Editing a nanobody against a sorbitol PTS component

Our target is the glucitol/sorbitol-specific IIA component of the PTS system from Enterococcus asini: MIDGKIIDIGEEALAEDDNLVLFFGPTVTPGLRPYAVVQEITRPEEITLRVGRQILFGGESYQIQAVGSLAEANLKAIGHVTMVFGEVSQPELVNAIYLSPAKVPDFTVGQLIQYPGGAQDE

Our starting nanobody, numbered sequentially along its chain, is: QVQLVESGGGLVQAGGSLKVSCAASGRTSKILLMAWFRQAPGKEREFVSGITIEGNTDYADSVKGRFTISRDNTKNTVSLQMDSLKPEDTAVYYCAAARSSGDPPEIPEGYHYWGQGTQVTVSS

The two are predicted to dock like this:
Amino acid sequence: MIDGKIIDIGEEALAEDDNLVLFFGPTVTPGLRPYAVVQEITRPEEITLRVGRQILFGGESYQIQAVGSLAEANLKAIGHVTMVFGEVSQPELVNAIYLSPAKVPDFTVGQLIQYPGGAQDE
Amino acid sequence: QVQLVESGGGLVQAGGSLKVSCAASGRTSKILLMAWFRQAPGKEREFVSGITIEGNTDYADSVKGRFTISRDNTKNTVSLQMDSLKPEDTAVYYCAAARSSGDPPEIPEGYHYWGQGTQVTVSS
Repeated sequence: MIDGKIIDIGEEALAEDDNLVLFFGPTVTPGLRPYAVVQEITRPEEITLRVGRQILFGGESYQIQAVGSLAEANLKAIGHVTMVFGEVSQPELVNAIYLSPAKVPDFTVGQLIQYPGGAQDE
Repeated sequence: QVQLVESGGGLVQAGGSLKVSCAASGRTSKILLMAWFRQAPGKEREFVSGITIEGNTDYADSVKGRFTISRDNTKNTVSLQMDSLKPEDTAVYYCAAARSSGDPPEIPEGYHYWGQGTQVTVSS
């Protein structure tokens, strides 16, 4: 698995009744940072997002239900992805990962995020 | 979860001005990008202008210098001031919104919330 770490949480990033969480890498702009969970990923190029694979948030396992067509590329390039903790929308968001269960993790600064990666066979 | 309603369309003479507006309602938090697209009869929907929650704007070349997009984040509204209107600006104007970012603003597939459209007709 590929390790990421939450390095900041914007004051608007975690809305009480919102199952949609925006992730950005360290290059997030000041205007977007209030809305973002900011993460730093160790080997982002090794990430492979596939339906049925899992993402771990502080060791808690979430299963990938759907992956938007641009989500993997943007996550690799700049750490940016939208995580939706709920049902796959119609139409599907192109820069999103849809996850189950439909419960937003209790995100904290310093928390480990683990992504599936092709490096599993190293 | 997001509803978009356009208003302000109408008939205007060439060289005139018109302002169209779009109001977002429902779950409006994290609407990071709002845009205007337009579709003339028999043509494909085309990008007109977009604006991010940070206020960064983009315009199609055909409207640069004539159209001005603005956004009120408090009201969750986006407006398009259209000056120096030409007959080729005649179209249905659609508001679009995204709660996600990372796509070029001109790509319609990056927007999952669309309004019903408002007709703008420019007479010669």

The structures and binding effects here are computed, and only experiments could confirm them.

We begin with G102L, in CDR3, where the glycine has no steady contact with the target. This edit is predicted to boost binding greatly, and it gives us our running best. The leucine only grazes the target's Val94, but the binder's Ser101 now packs against target His80, and its Ile107 against Val94. Replacing a flexible glycine may help settle the loop.

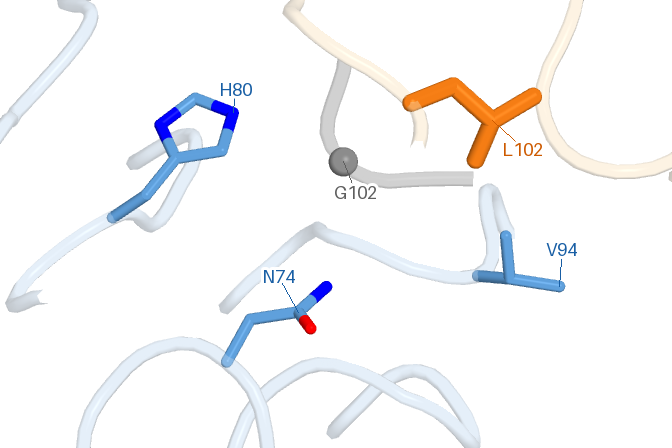
G102L near target Asn74, His80 and Val94, with the old side chain gray, the new one orange and target residues blue. Only one of the repeated predictions is pictured each time, with dashes for its possible hydrogen bonds; the discussion ignores those that don't recur across predictions.

Round two combines S100M and G110S in CDR3. Ser100 brushes the target's Leu22, His80 and Thr82, and Gly110 brushes its Val94. The pair is predicted to bind much worse, so we drop it. Met100 lies against target Leu20 and Val21, with a backbone hydrogen bond to Thr82, and Ser110 makes only glancing contact. The packing gained in round one disappears, suggesting a displaced loop.

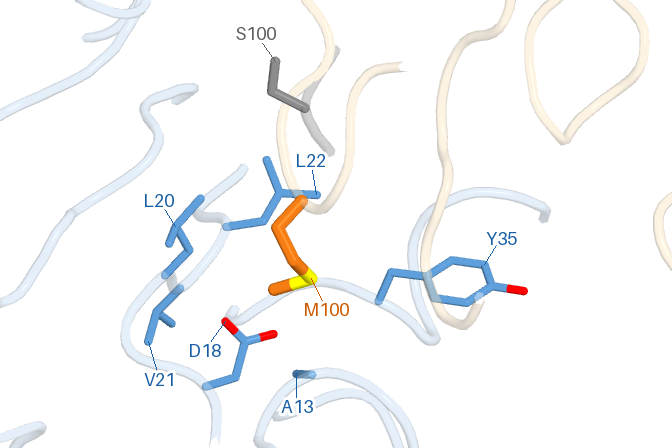
S100M near target Leu20, Val21 and Leu22, with the old binder laid onto the new pose.

Next come I53P, R99S and S101N. In CDR2, Ile53 rests on the target's Tyr35. In CDR3, Arg99 forms a salt bridge with target Asp18 and lies against Leu20, while Ser101 contacts Phe24 and His80. Together they are predicted to diminish binding sharply. No reliable binding arrangement emerges, so the lost charge pair is only one suspect.

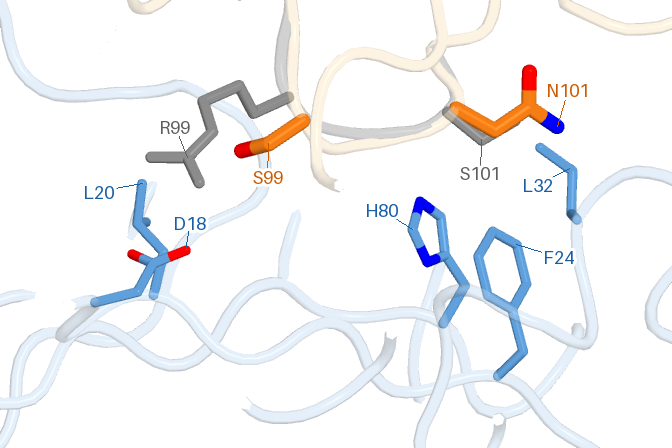
S101N and R99S near target Asp18, Leu20, Phe24 and His80.

What about E54L alone? This CDR2 glutamate hydrogen-bonds to the target's Thr29 and the backbone of Gly31, and packs against Gly31 and Leu32 in the same loop. The variant is predicted to bind far worse. Leucine keeps the packing but cannot accept hydrogen bonds, which probably explains the loss.

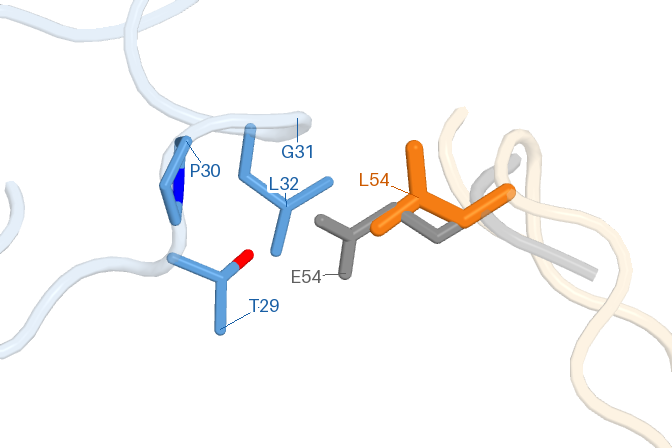
E54L beside target Thr29, Pro30, Gly31 and Leu32.

Round five takes G110S by itself, at the glycine that skims target Val94. It is predicted to diminish binding severely. Serine merely brushes target Leu93 and Val94, while contacts shift across CDR1 and CDR3. The local contacts don't explain this; perhaps the loop needs a backbone shape that glycine adopts most easily.

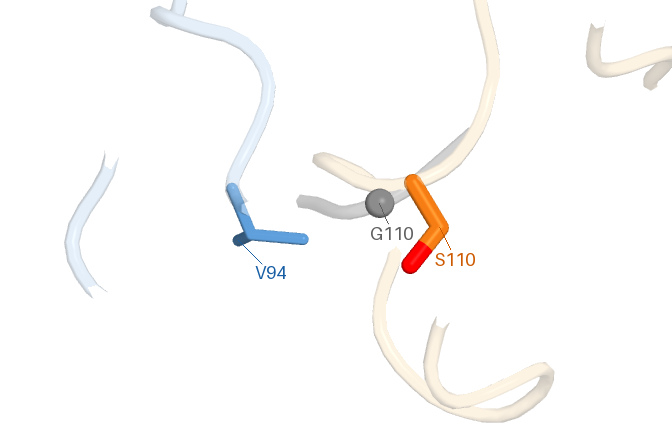
G110S near target Val94.

Now we try R27H and K30R in CDR1, with G110D at that same glycine. Arg27 hydrogen-bonds to the target's Asp17 backbone. Lys30 bonds to the target backbone at Ala13 and Leu20 and pairs with Asp18. This design is predicted to bind much worse. Its placement is too uncertain to read, so we cannot divide the blame.

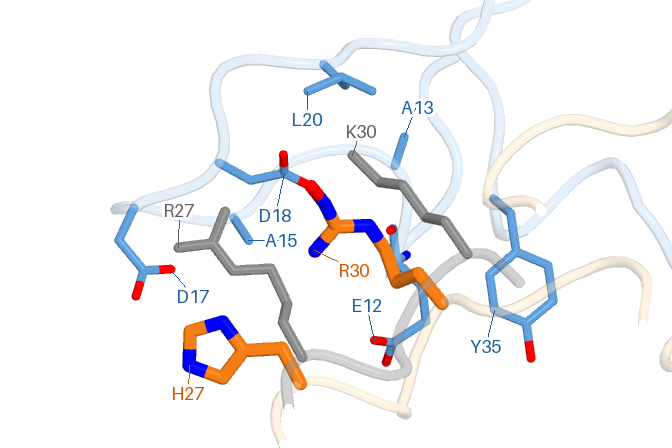
K30R and R27H near target Ala13, Asp17, Asp18 and Leu20.

With I107R, we replace a CDR3 isoleucine that sits against the target's Val94. The edit is predicted to diminish binding. Arginine lies against target Leu70 instead, apparently trading a good hydrophobic match for a contact that leaves its charge unpaired.

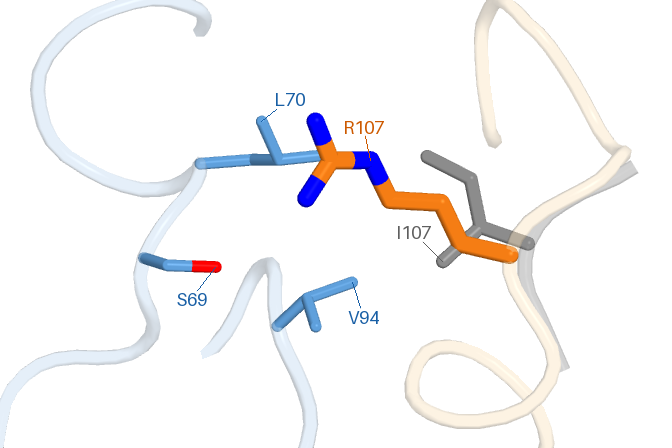
I107R near target Ser69, Leu70 and Val94.

Round eight pairs E54L with S100M, replacing the glutamate bonded to target Thr29 and Gly31 and the serine that skims Leu22, His80 and Thr82. The combination is predicted to bind far worse. Met100 now reaches target Leu93 and Asn95, but Leu54 again lacks the hydrogen bonds, which could account for the result on its own.

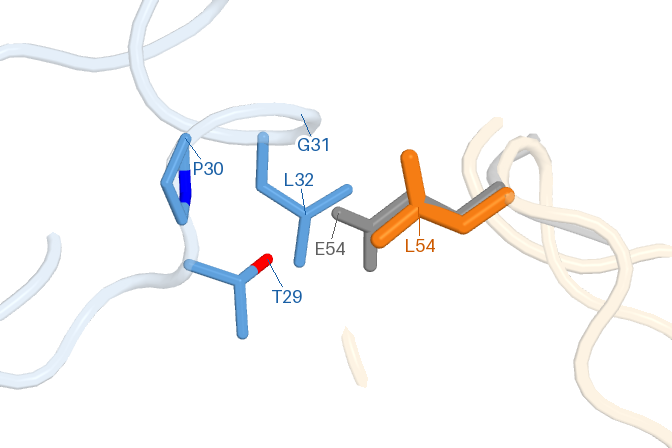
E54L beside target Thr29, Gly31 and Leu32.

E54D keeps the charge of the glutamate holding target Thr29 and Gly31, on a shorter side chain. This variant is predicted to bind worse, though less drastically than with leucine. Aspartate retains the bond to Thr29 but loses the one to the Gly31 backbone. Reach seems to matter as well as chemistry.

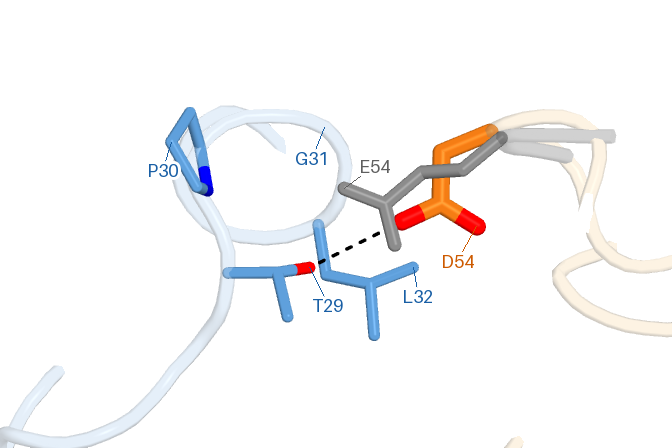
E54D beside target Thr29, Gly31 and Leu32.

Our running best still carries only G102L, and to it we add L32E, R99D and E109K. The binder's Leu32, in CDR1, nestles among the target's Leu22, Phe24, Leu32 and Tyr35. Arg99 pairs with target Asp18, and Glu109, in CDR3, bonds backbone to backbone with Val94. The trio is predicted to diminish binding greatly, and no dependable complex results. Acids facing a hydrophobic patch and another acid are plausible causes, though neither is tested alone.

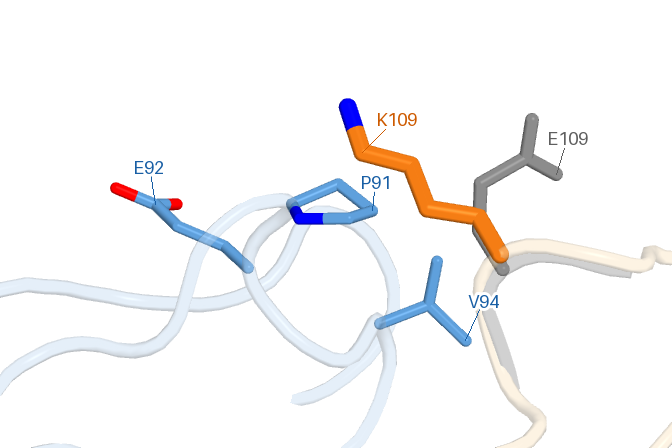
E109K near target Pro91, Glu92 and Val94, with the variant laid onto the earlier design's pose.

Round eleven brings K30H, E54H and R99N. Lys30 and Arg99 both pair with the target's Asp18, and Glu54 holds its Thr29 and Gly31. The result is predicted to bind much worse. We have no trustworthy structure to inspect, but giving up these polar anchors together is a likely reason.

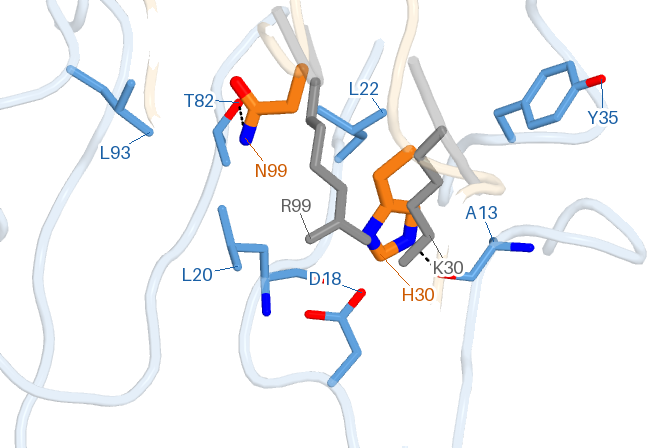
K30H and R99N near target Ala13, Asp18 and Leu20.

Then we change three neighbors with R99K, S100M and S101A. The arginine pairs with target Asp18, the first serine brushes Leu22, His80 and Thr82, and the second packs against Phe24 and His80. This set is predicted to boost binding and becomes the running best. Lys99 keeps the salt bridge and adds a backbone hydrogen bond to target Thr82, while Met100 rests on Leu93 and Asn95. Ala101 preserves the serine's contacts, including a backbone bond to His80, so the hydroxyl looks dispensable. The credit belongs to the set.

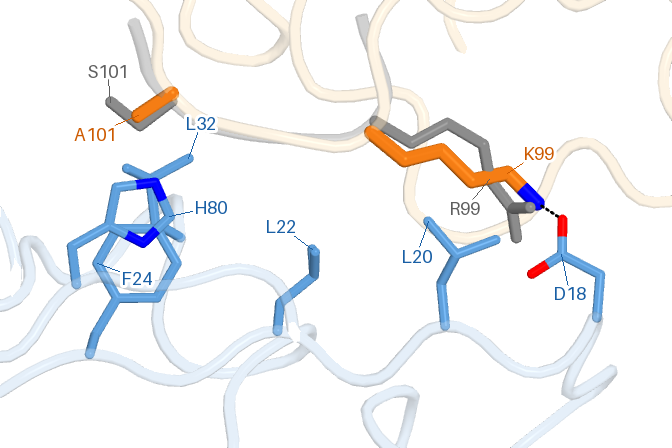
S101A and R99K near target Asp18, Leu20, Phe24 and His80.

From there we make M100D and H112Q, in CDR3. Met100 touches the target's Leu93 and Asn95, and His112 touches Leu93. The new design is predicted to bind better, and we carry both edits forward. Asp100 hydrogen-bonds to target His80, Thr82 and Asn95 and packs against Leu22, while Gln112 spans Leu20 and Leu93. CDR1 also shifts from target Asp17 to Glu16. A carboxylate plausibly suits this cluster of hydrogen-bond donors, although either edit may contribute.

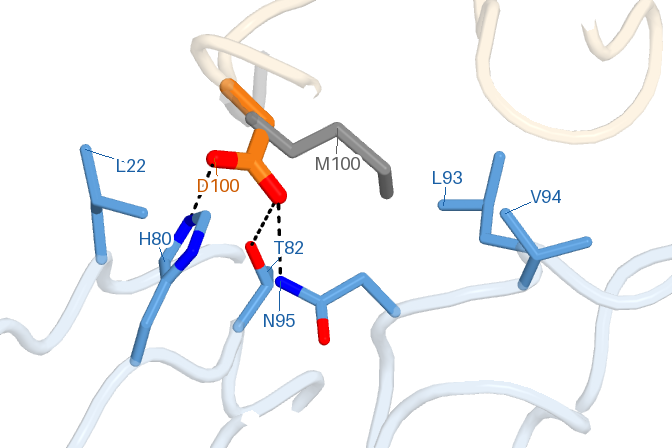
M100D near target Leu22, His80, Thr82 and Asn95.

Round fourteen applies D100S and G110A, to the aspartate bonded to target His80, Thr82 and Asn95 and the glycine skimming Leu93 and Val94. They are predicted to diminish binding sharply. Ser100 only grazes the aspartate's partners, and Ala110 adds no contact. The missing hydrogen bonds probably matter, but so may the missing glycine.

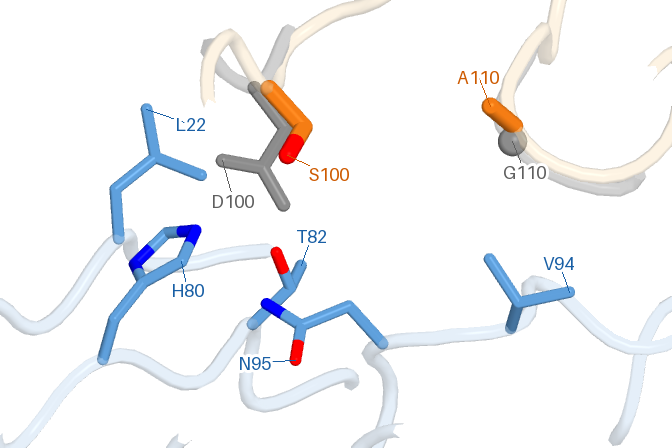
D100S and G110A near target His80, Thr82, Val94 and Asn95.

D100L changes only the aspartate that links target His80, Thr82 and Asn95. The variant is predicted to bind far worse. Leucine is similar in shape, yet it makes only faint contact, and CDR1 loses its hydrogen bonds to target Glu16. This points to the carboxylate itself as valuable.

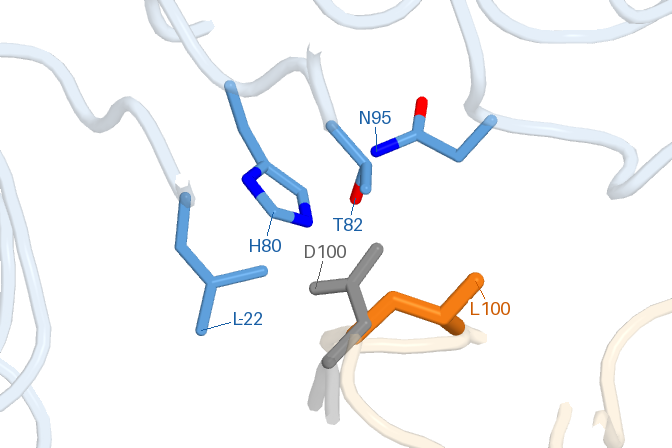
D100L near target Leu22, His80, Thr82 and Asn95.

We turn to S29R and K99W. In CDR1, Ser29 hydrogen-bonds to the target's Glu16, while Lys99 pairs with its Asp18. These edits are predicted to diminish binding. Arg29 forms salt bridges with target Glu12 and Asp18, and Trp99 lies against Asp18 and Leu20. The new charge pairs apparently fail to repay the loss of the Glu16 bonds and the lysine's bridge.

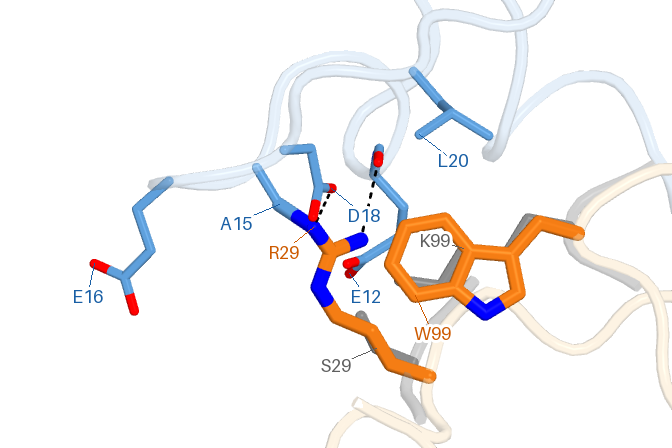
S29R and K99W near target Glu12, Glu16, Asp18 and Leu20.

Round seventeen joins G110A with Q112W. The glycine brushes target Leu93 and Val94, and the glutamine rests on Leu20 and Leu93. This pair is predicted to bind worse. Trp112 extends its packing to target Thr82, but Ala110 only skims Val94, and the binder's Ile107 loses its contact there. Either the added bulk or the lost glycine could be disturbing CDR3.

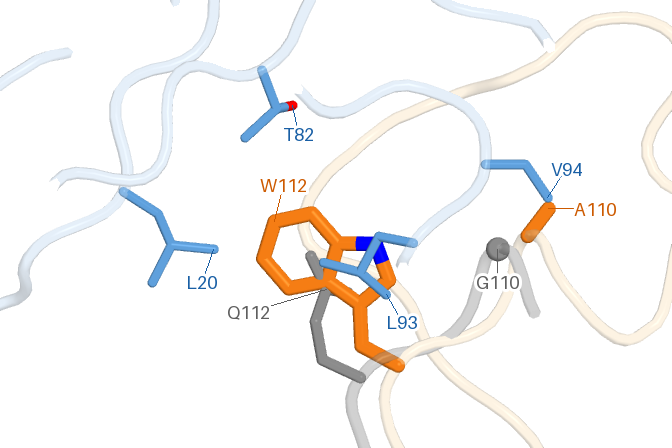
Q112W and G110A near target Leu20, Thr82, Leu93 and Val94.

The overall best comes from round thirteen. It differs from the start by R99K, S100D, S101A, G102L and H112Q, all in CDR3, and is predicted to bind far better.

Its sequence is: QVQLVESGGGLVQAGGSLKVSCAASGRTSKILLMAWFRQAPGKEREFVSGITIEGNTDYADSVKGRFTISRDNTKNTVSLQMDSLKPEDTAVYYCAAAKDALDPPEIPEGYQYWGQGTQVTVSS

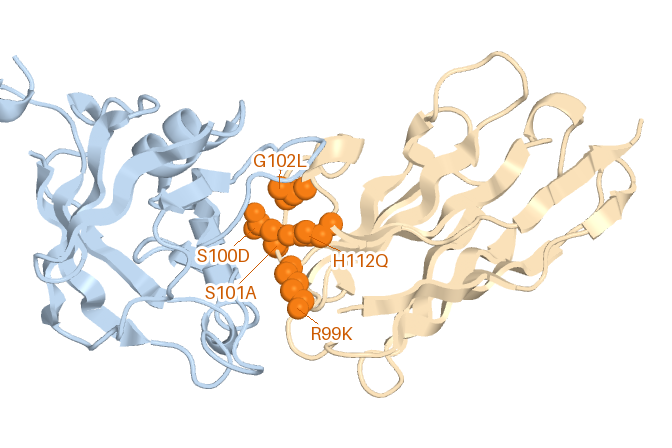
The final complex, with the target pale blue, the binder pale orange and side chains that differ from the start as orange spheres.

So what does this target want? The predictions favor well-placed carboxylates: a glutamate at binder position 54, long enough to reach both target Thr29 and the Gly31 backbone, and an aspartate at 100 for target His80, Thr82 and Asn95. They favor a positive side chain at 99 facing target Asp18, with the binder's Arg27, Ser29 and Lys30 holding the acidic loop around Glu16, though these were only edited in groups.

Around those polar anchors, the favored design keeps hydrophobic residues at binder positions 32 and 53 against target Tyr35, and at 107 against Val94. It has a small residue at 101, leucine at 102, glutamine at 112 and glycine at 110, where every design with a replacement fared worse. The predictions argue against swapping either carboxylate for leucine, shortening Glu54, putting arginine at 107, or removing several anchors at once.